Fitting a nanobody to an acyl-CoA thioester hydrolase

A protein surface that mixes oily and polar groups sets a binder two tasks at once. It has to cover the hydrophobic side chains closely enough to displace water, and it has to offer hydrogen bonds to any polar groups it buries along the way. This site on an acyl-CoA thioester hydrolase from Gammaproteobacteria is such a surface, with leucine, tryptophan and methionine lying among acidic side chains and exposed backbone.

The target sequence is: MGHINNTVLPMWFESARSGIFQIFNPGLDLAKWNLILRKIDVDFLAQTYYEYPAQVRTRIGHIGQSSFVVEHELWQRDQKTATGSAVMIFFDYNTQQKLEIPADIRAELQKLS

The starting nanobody is: EVQLVESGGGLVQPGGSLTLSCAASGFTISGLIMAWYRQAPGKKRELVAYIFNESDPDYMKSVKGRFTISRDNAKNSVYLQMNSLRAEDTAVYYCAALDQRRGRLYWGQGTLVTVSS

The two are predicted to dock like this:
Amino acid sequence: MGHINNTVLPMWFESARSGIFQIFNPGLDLAKWNLILRKIDVDFLAQTYYEYPAQVRTRIGHIGQSSFVVEHELWQRDQKTATGSAVMIFFDYNTQQKLEIPADIRAELQKLS
Amino acid sequence: EVQLVESGGGLVQPGGSLTLSCAASGFTISGLIMAWYRQAPGKKRELVAYIFNESDPDYMKSVKGRFTISRDNAKNSVYLQMNSLRAEDTAVYYCAALDQRRGRLYWGQGTLVTVSS
């Protein structure tokens, strides 16, 4: 059977977030990492099949002072087959404290809303 | 206790191959971003390769096509296959694990790779 296992979709959404990570950390250097993942959600709406092209559409939802929501949709054959979201927090790994999202980064996130 | 332990380093001739291993204990690597770094004498530590949970690896330009990062979540281990080794690849190689849920970056103690005639 040619449908996608439900455990695969969260991984596809994770891969789709790499552009967001690059806004905060252009080199994706783990030593400079500055985001934590507070929560993810995935809703499975229909079967997704290996045989057909699938597209992940990603946008930024709510942007808080230190947090923001990444929203995902999975589409195949003009049908939304899944949705997902990730709540991310701008965070200093050395001090273990939340950081205010700077204006330049906020502007980049807003372009993806 | 959280540990990353690298192994597989050694002396190898130019053009040779090595496989580095990194075993995690005290935590599971599933769901973490795993990476290899290296530090040559007198140089800053630099990112060599990273891999998301399953199948999204990326590499620094100078090693792309020669090195392959992989992970085996069931064995709680990450690997770096190094082929076509050059003198410039001589360094201490470090394994790193990024836990975005806890906001933690873990480092191993390193394994020395020497590429010399």

The structures and binding changes described here all come from computer prediction, not from laboratory measurement. Residues are numbered sequentially along each chain, not by an antibody scheme.

In the starting model, the nanobody's Ile33, Ala35, Tyr37, Leu98 and Leu105 gather around Leu30, on a loop of the target. Of the nanobody's three binding loops, CDR1 and CDR3 contribute to this cluster, while CDR2 reaches toward the target's helical residues Met11 and Phe21. Each step below makes a mutation in the best design so far and is compared with that design.

The first step, Arg104Tyr in CDR3, is predicted to weaken binding greatly. The arginine only grazes the target's Tyr93, yet the tyrosine variant cannot be placed on the target with confidence. So slight a contact does not explain the loss, though a rigid ring may be hard to accommodate here.

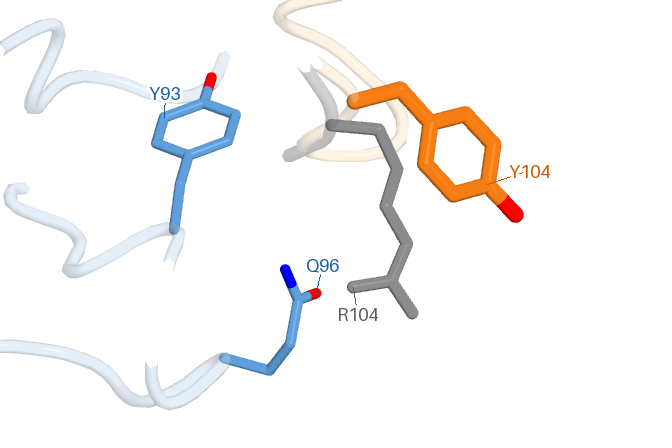
Arg104Tyr is shown with the old side chain in gray, the new one in orange, and target residues Tyr93 and Gln96 in blue. Each close-up shows one of several predicted models, with close polar atoms joined by dashes; some don't hold up in repeat predictions, and the text doesn't count them.

Next door, Leu105Met ranks far worse than the starting design. The leucine rests against the target's Leu30 and Ala31, and with methionine no reliable complex emerges. Both side chains are hydrophobic and similar in size, which suggests that leucine's compact, branched shape matters as well as its oiliness.

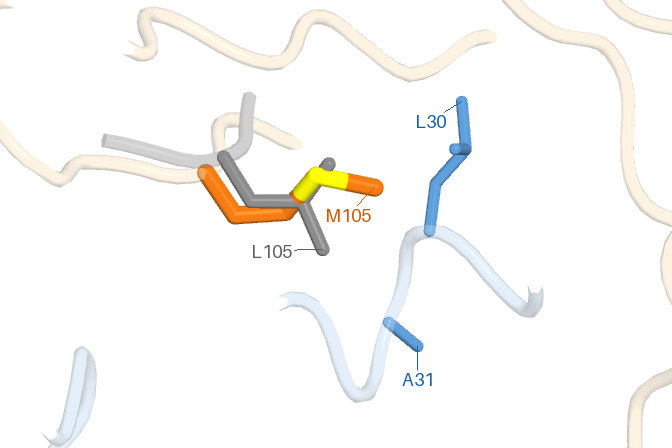
Leu105Met is shown with the target's Leu30 and Ala31.

Asp99Met, also in CDR3, is strongly disfavored by the calculation. The aspartate has only a glancing contact with the target's Tyr93, and the variant's placement is uncertain. Aspartate may help hold the loop in shape, but the interface contacts offer no explanation.

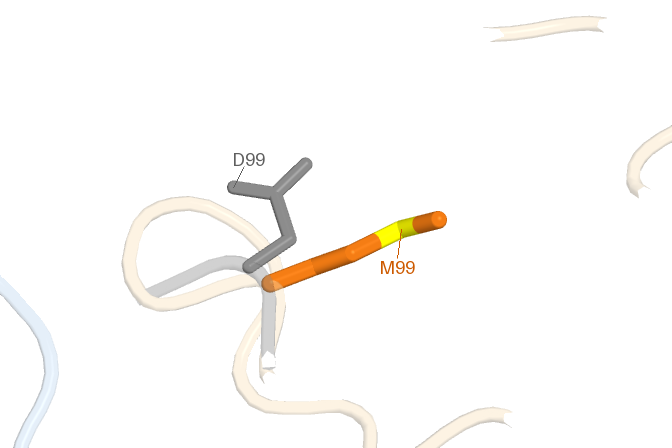
Asp99Met is laid onto the earlier design's pose, with no target residue close enough to draw.

In CDR1, Ile33Asn is predicted to diminish binding sharply. Isoleucine lies against the target's Leu30 and Trp33, whereas the asparagine variant has no dependable binding geometry. An amide is costly to bury without hydrogen-bond partners, so it is probably a poor match for these hydrophobic neighbors.

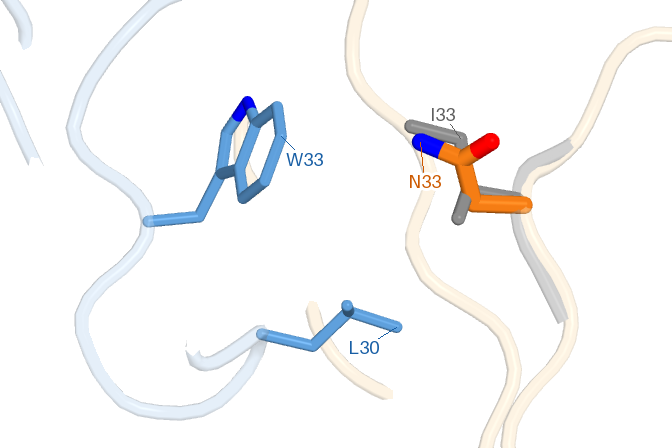
Ile33Asn is laid onto the earlier design's pose beside the target's Leu30 and Trp33.

With Leu105Tyr, the nanobody is predicted to bind much more weakly. Leucine's fit against the target's Leu30 and Ala31 gives way to a complex too uncertain to interpret. Tyrosine is longer, flatter and tipped with a hydroxyl, so this result too suggests a space suited to leucine's shape.

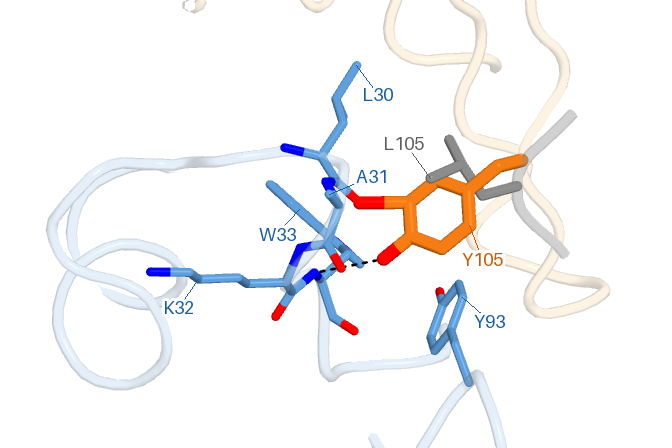
Leu105Tyr is shown with the target's Leu30, Ala31, Lys32, Trp33 and Tyr93.

Arg104Thr ranks about the same as the starting design, which stays in place. Threonine brushes the target's Tyr93 as lightly as arginine does, and a new contact elsewhere, between the binder's Asn53 and the target's Met11, brings no clear gain. Position 104 apparently needs neither length nor positive charge, so the earlier trouble more likely comes from adding tyrosine than from removing arginine.

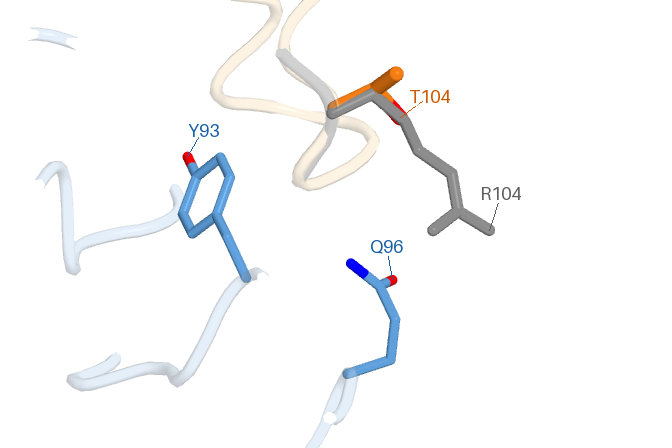
Arg104Thr is shown with the target's Tyr93 and Gln96.

Leu98His, in CDR3, ranks far worse. The leucine nestles among the target's Leu30, Trp33 and Tyr93, and with histidine the nanobody finds no convincing position. A polar ring whose nitrogens need partners seems ill suited to this hydrophobic cluster.

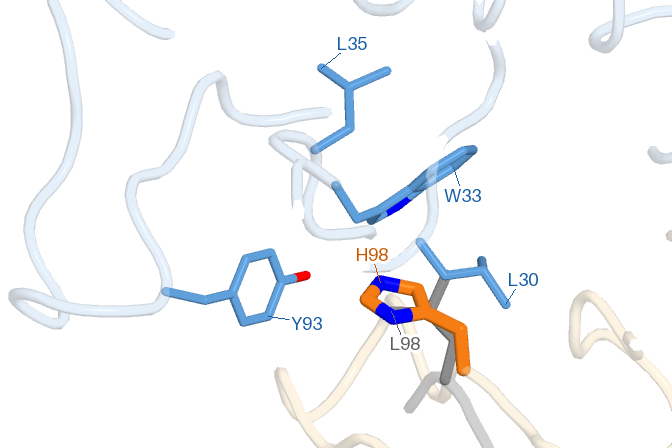
Leu98His is shown with the target's Leu30, Trp33, Leu35 and Tyr93.

Further along CDR3, Arg102Ser is predicted to weaken binding substantially. The arginine only just reaches the target's Gln96, but the serine variant yields no trustworthy complex. The contacts leave this unexplained, a reminder that a residue making little contact is not necessarily free to change.

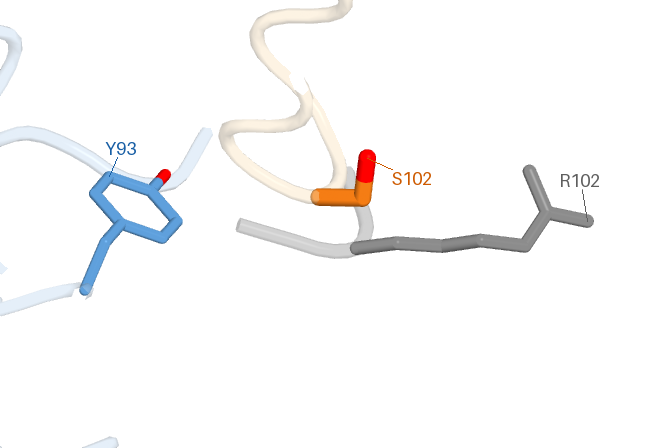
Arg102Ser is shown with the target's Tyr93.

Ser55Leu, in CDR2, is predicted to strengthen binding. Serine makes no consistent contact with the target, while leucine settles against its Met11. The binder's Asn53 now also lies against Met11 and hydrogen-bonds to its backbone, although the binder's Tyr37 loses a hydrogen bond to the backbone of the target's Ala31. Leucine plausibly helps by covering the oily methionine and steadying CDR2 against the helix. This variant becomes the best design so far, and Leu55 is carried forward.

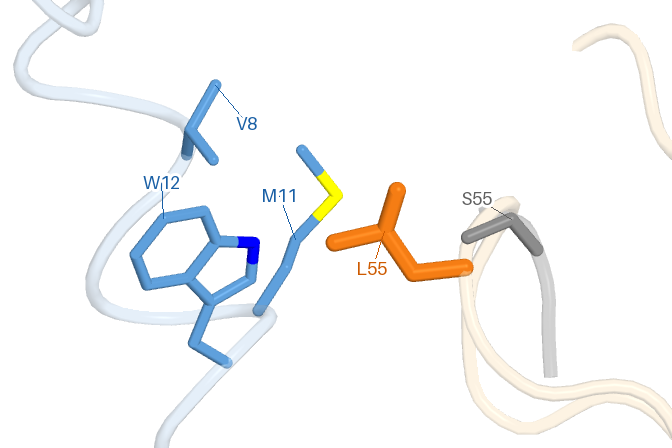
Ser55Leu is shown with the target's Val8, Met11 and Trp12.

On that background, Asp56Leu leaves predicted binding essentially unchanged and is not kept. Aspartate and leucine both sit against the target's Ser15. A small polar serine offers little hydrophobic surface, which may be why another leucine in CDR2 adds nothing.

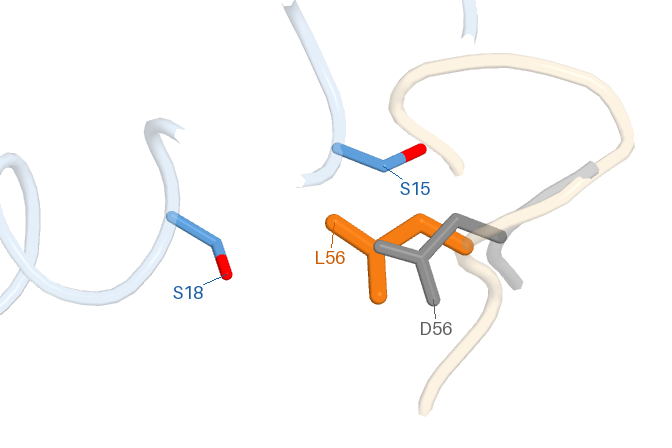
Asp56Leu is shown with the target's Ser15 and Ser18.

Ala35Met, in CDR1, is heavily disfavored by the calculation. Methionine touches the target's Leu30 as alanine does, but other contacts suffer. The binder's Ile33 comes away from Leu30, its Tyr37 loses a hydrogen bond to the target's Asp29, and its Phe52 parts from the target's Trp33. The longer side chain appears to act as a wedge where a methyl group lets the surfaces close.

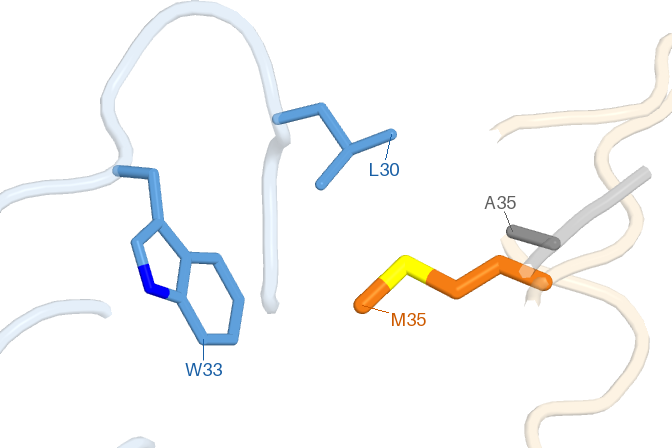
Ala35Met is shown with the target's Leu30 and Trp33.

Back in CDR3, Gly103Val ranks far worse than the best design so far. Glycine's backbone hydrogen bond to the target's Gln96 survives, and valine adds packing against the target's Ile36, Phe91, Tyr93 and Gln96. However, the binder's Ala35 loses touch with the target's Leu30. Valine may strain the loop or shift the nanobody, at a cost that the added contacts do not repay.

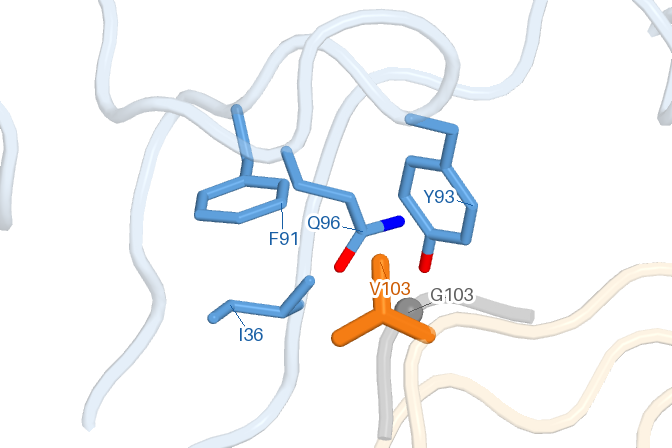
Gly103Val is shown with the target's Ile36, Phe91, Tyr93 and Gln96.

The Leu98Trp variant is predicted to bind much more weakly. Where leucine fits between the target's Leu30, Trp33 and Tyr93, tryptophan leaves the arrangement of the two proteins unresolved. Taken with the histidine result, this suggests that the space suits a medium aliphatic side chain better than a rigid ring, polar or otherwise.

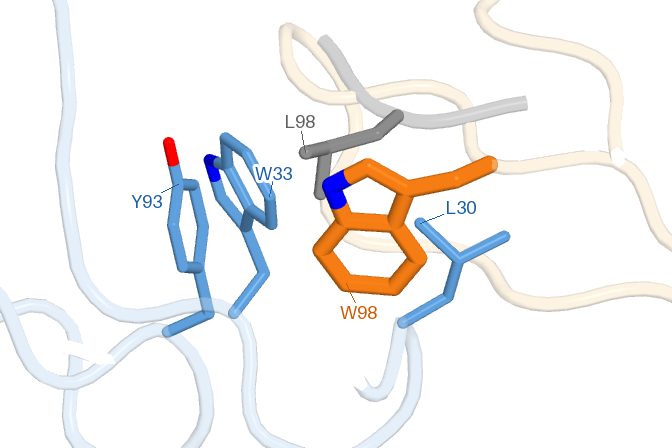
Leu98Trp is shown with the target's Leu30, Trp33 and Tyr93.

Leu105Asp is predicted to diminish binding severely. It puts a short, charged side chain in place of the one covering the target's Leu30 and Ala31, and no well-defined complex results. Stripping water from a carboxylate is probably expensive here, and like methionine and tyrosine, aspartate cannot reproduce leucine's branched hydrocarbon surface.

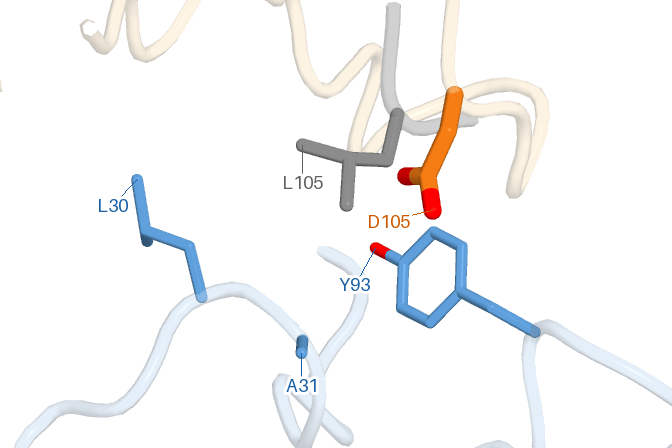
Leu105Asp is shown with the target's Leu30, Ala31 and Tyr93.

Gly31Tyr, in CDR1, makes no appreciable difference to the ranking, so glycine stays. Neither residue has a lasting contact with the target. The position seems to lie outside the interface, where even a large ring has little to gain or disturb.

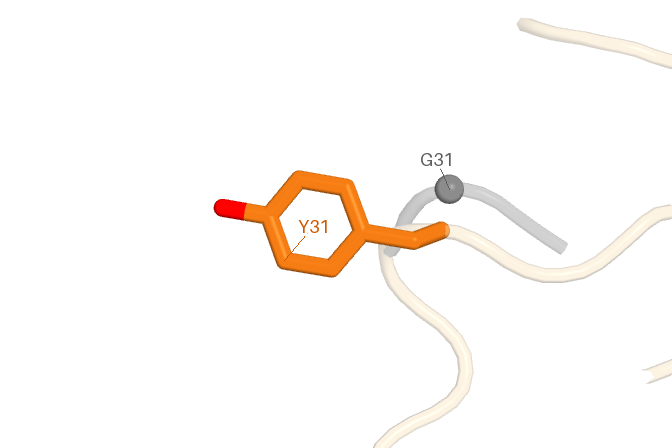
Gly31Tyr is shown with no target residue near enough to draw.

Gln100Ile, in CDR3, ranks about level with the best design so far and is not carried forward. Glutamine both hydrogen-bonds to the target's Trp33 and leans on it. Isoleucine gives up that bond, keeps the packing and adds contact with the target's Leu37, while both residues form a backbone-to-backbone hydrogen bond with Leu37. The extra hydrophobic contact may roughly offset the lost polar one.

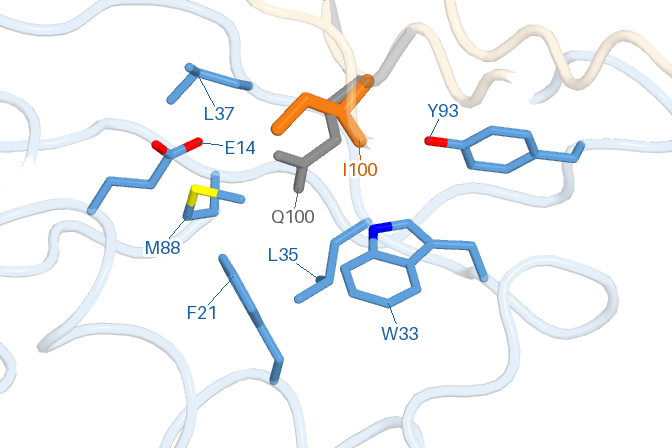
Gln100Ile is shown among target residues including Trp33, Leu35, Leu37 and Met88.

With Arg104Lys, predicted binding holds steady, and arginine is retained. Lysine keeps the positive charge and the same faint contact with the target's Tyr93. Along with threonine, it suggests a peripheral position that accepts some variety, though not tyrosine's ring.

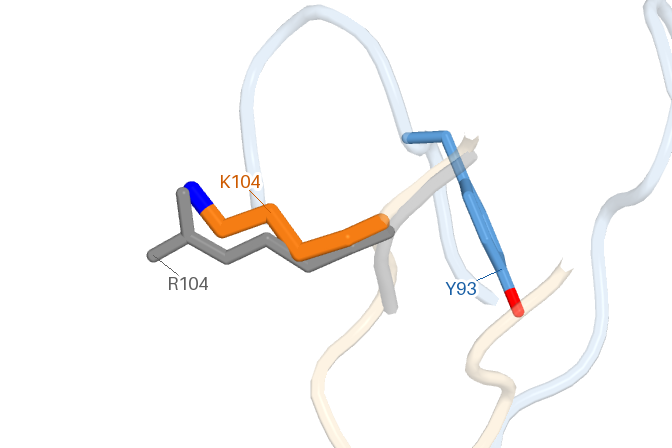
Arg104Lys is shown with the target's Tyr93.

Phe52Leu, in CDR2, is predicted to boost binding. Phenylalanine contacts the target's Glu14, Ser18, Phe21 and Trp33, and the smaller leucine keeps only Glu14 and Phe21. Meanwhile the binder's Gln100 gives up its hydrogen bond and packing with the target's Trp33 and rests against the target's Leu37 instead. The contacts alone do not account for the gain, but removing the ring may let the surfaces settle together more comfortably. Leu52 joins Leu55 in the best design so far.

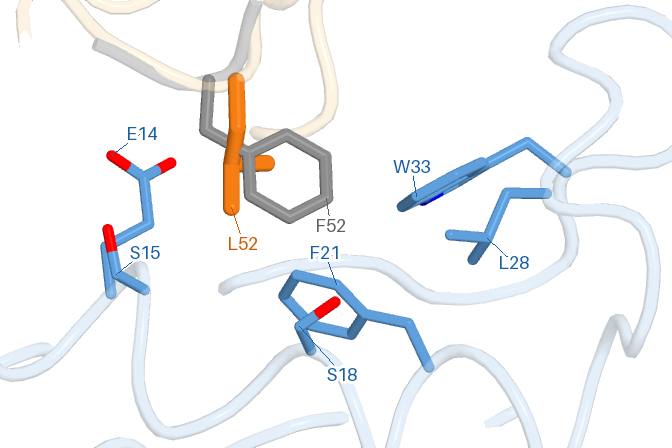
Phe52Leu is shown with the target's Glu14, Ser15, Ser18, Phe21, Leu28 and Trp33.

At the adjacent position, Asn53Ser ranks far worse, so asparagine stays. Asparagine lies against the target's Met11 and hydrogen-bonds to that residue's backbone and to the target's Glu14 and Ser15. Serine keeps the packing but none of those bonds. The binder's Leu55 also loses contact with Met11, and its Gln100 shifts from packing against the target's Leu37 back to the target's Trp33. Serine is probably too short to replace an amide that both donates and accepts hydrogen bonds along the helix.

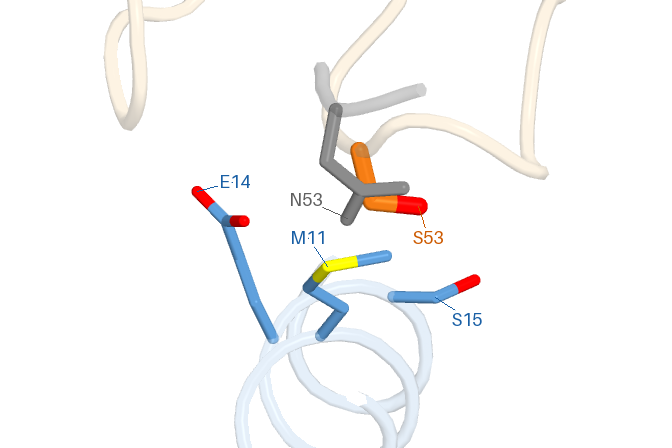
Asn53Ser is shown with the target's Met11, Glu14 and Ser15.

The best design overall carries Phe52Leu/Ser55Leu. It is predicted to bind far more tightly than the starting nanobody, and its interface is modelled with confidence.

Its sequence is: EVQLVESGGGLVQPGGSLTLSCAASGFTISGLIMAWYRQAPGKKRELVAYILNELDPDYMKSVKGRFTISRDNAKNSVYLQMNSLRAEDTAVYYCAALDQRRGRLYWGQGTLVTVSS

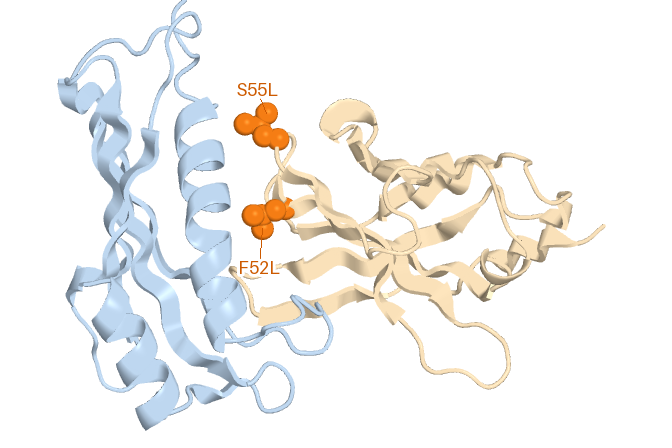
The whole final complex is shown with the target in pale blue, the binder in pale orange, and the side chains changed by Phe52Leu/Ser55Leu as orange spheres.

Against this target, the predictions favor a closely fitted hydrophobic cradle around the target's Leu30 and neighboring Trp33. On the binder, that means branched aliphatic side chains at Ile33, Leu98 and Leu105 and a small one at Ala35. The framework's Tyr37 adds hydrogen bonds to the target's Asp29 and the backbone of its Leu30, and the binder's Tyr50 covers the target's Leu28, although neither tyrosine is varied here.

Along the target's helix, the calculation prefers leucine to phenylalanine at binder position 52, a hydrogen-bonding asparagine at 53, and a leucine at 55 to cover the target's Met11. In CDR3, the favored designs keep backbone hydrogen bonds from position 100 to the target's Leu37 and from Gly103 to the target's Gln96. Binder positions 31, 56, 100 and 104 each tolerate some change, with no predicted gain.

The predictions argue against polar, bulkier or differently shaped side chains in the cradle, against shortening the binder's Asn53, and against valine at its position 103 or tyrosine at 104. They also favor keeping the binder's Asp99 and Arg102, however little these seem to touch the target.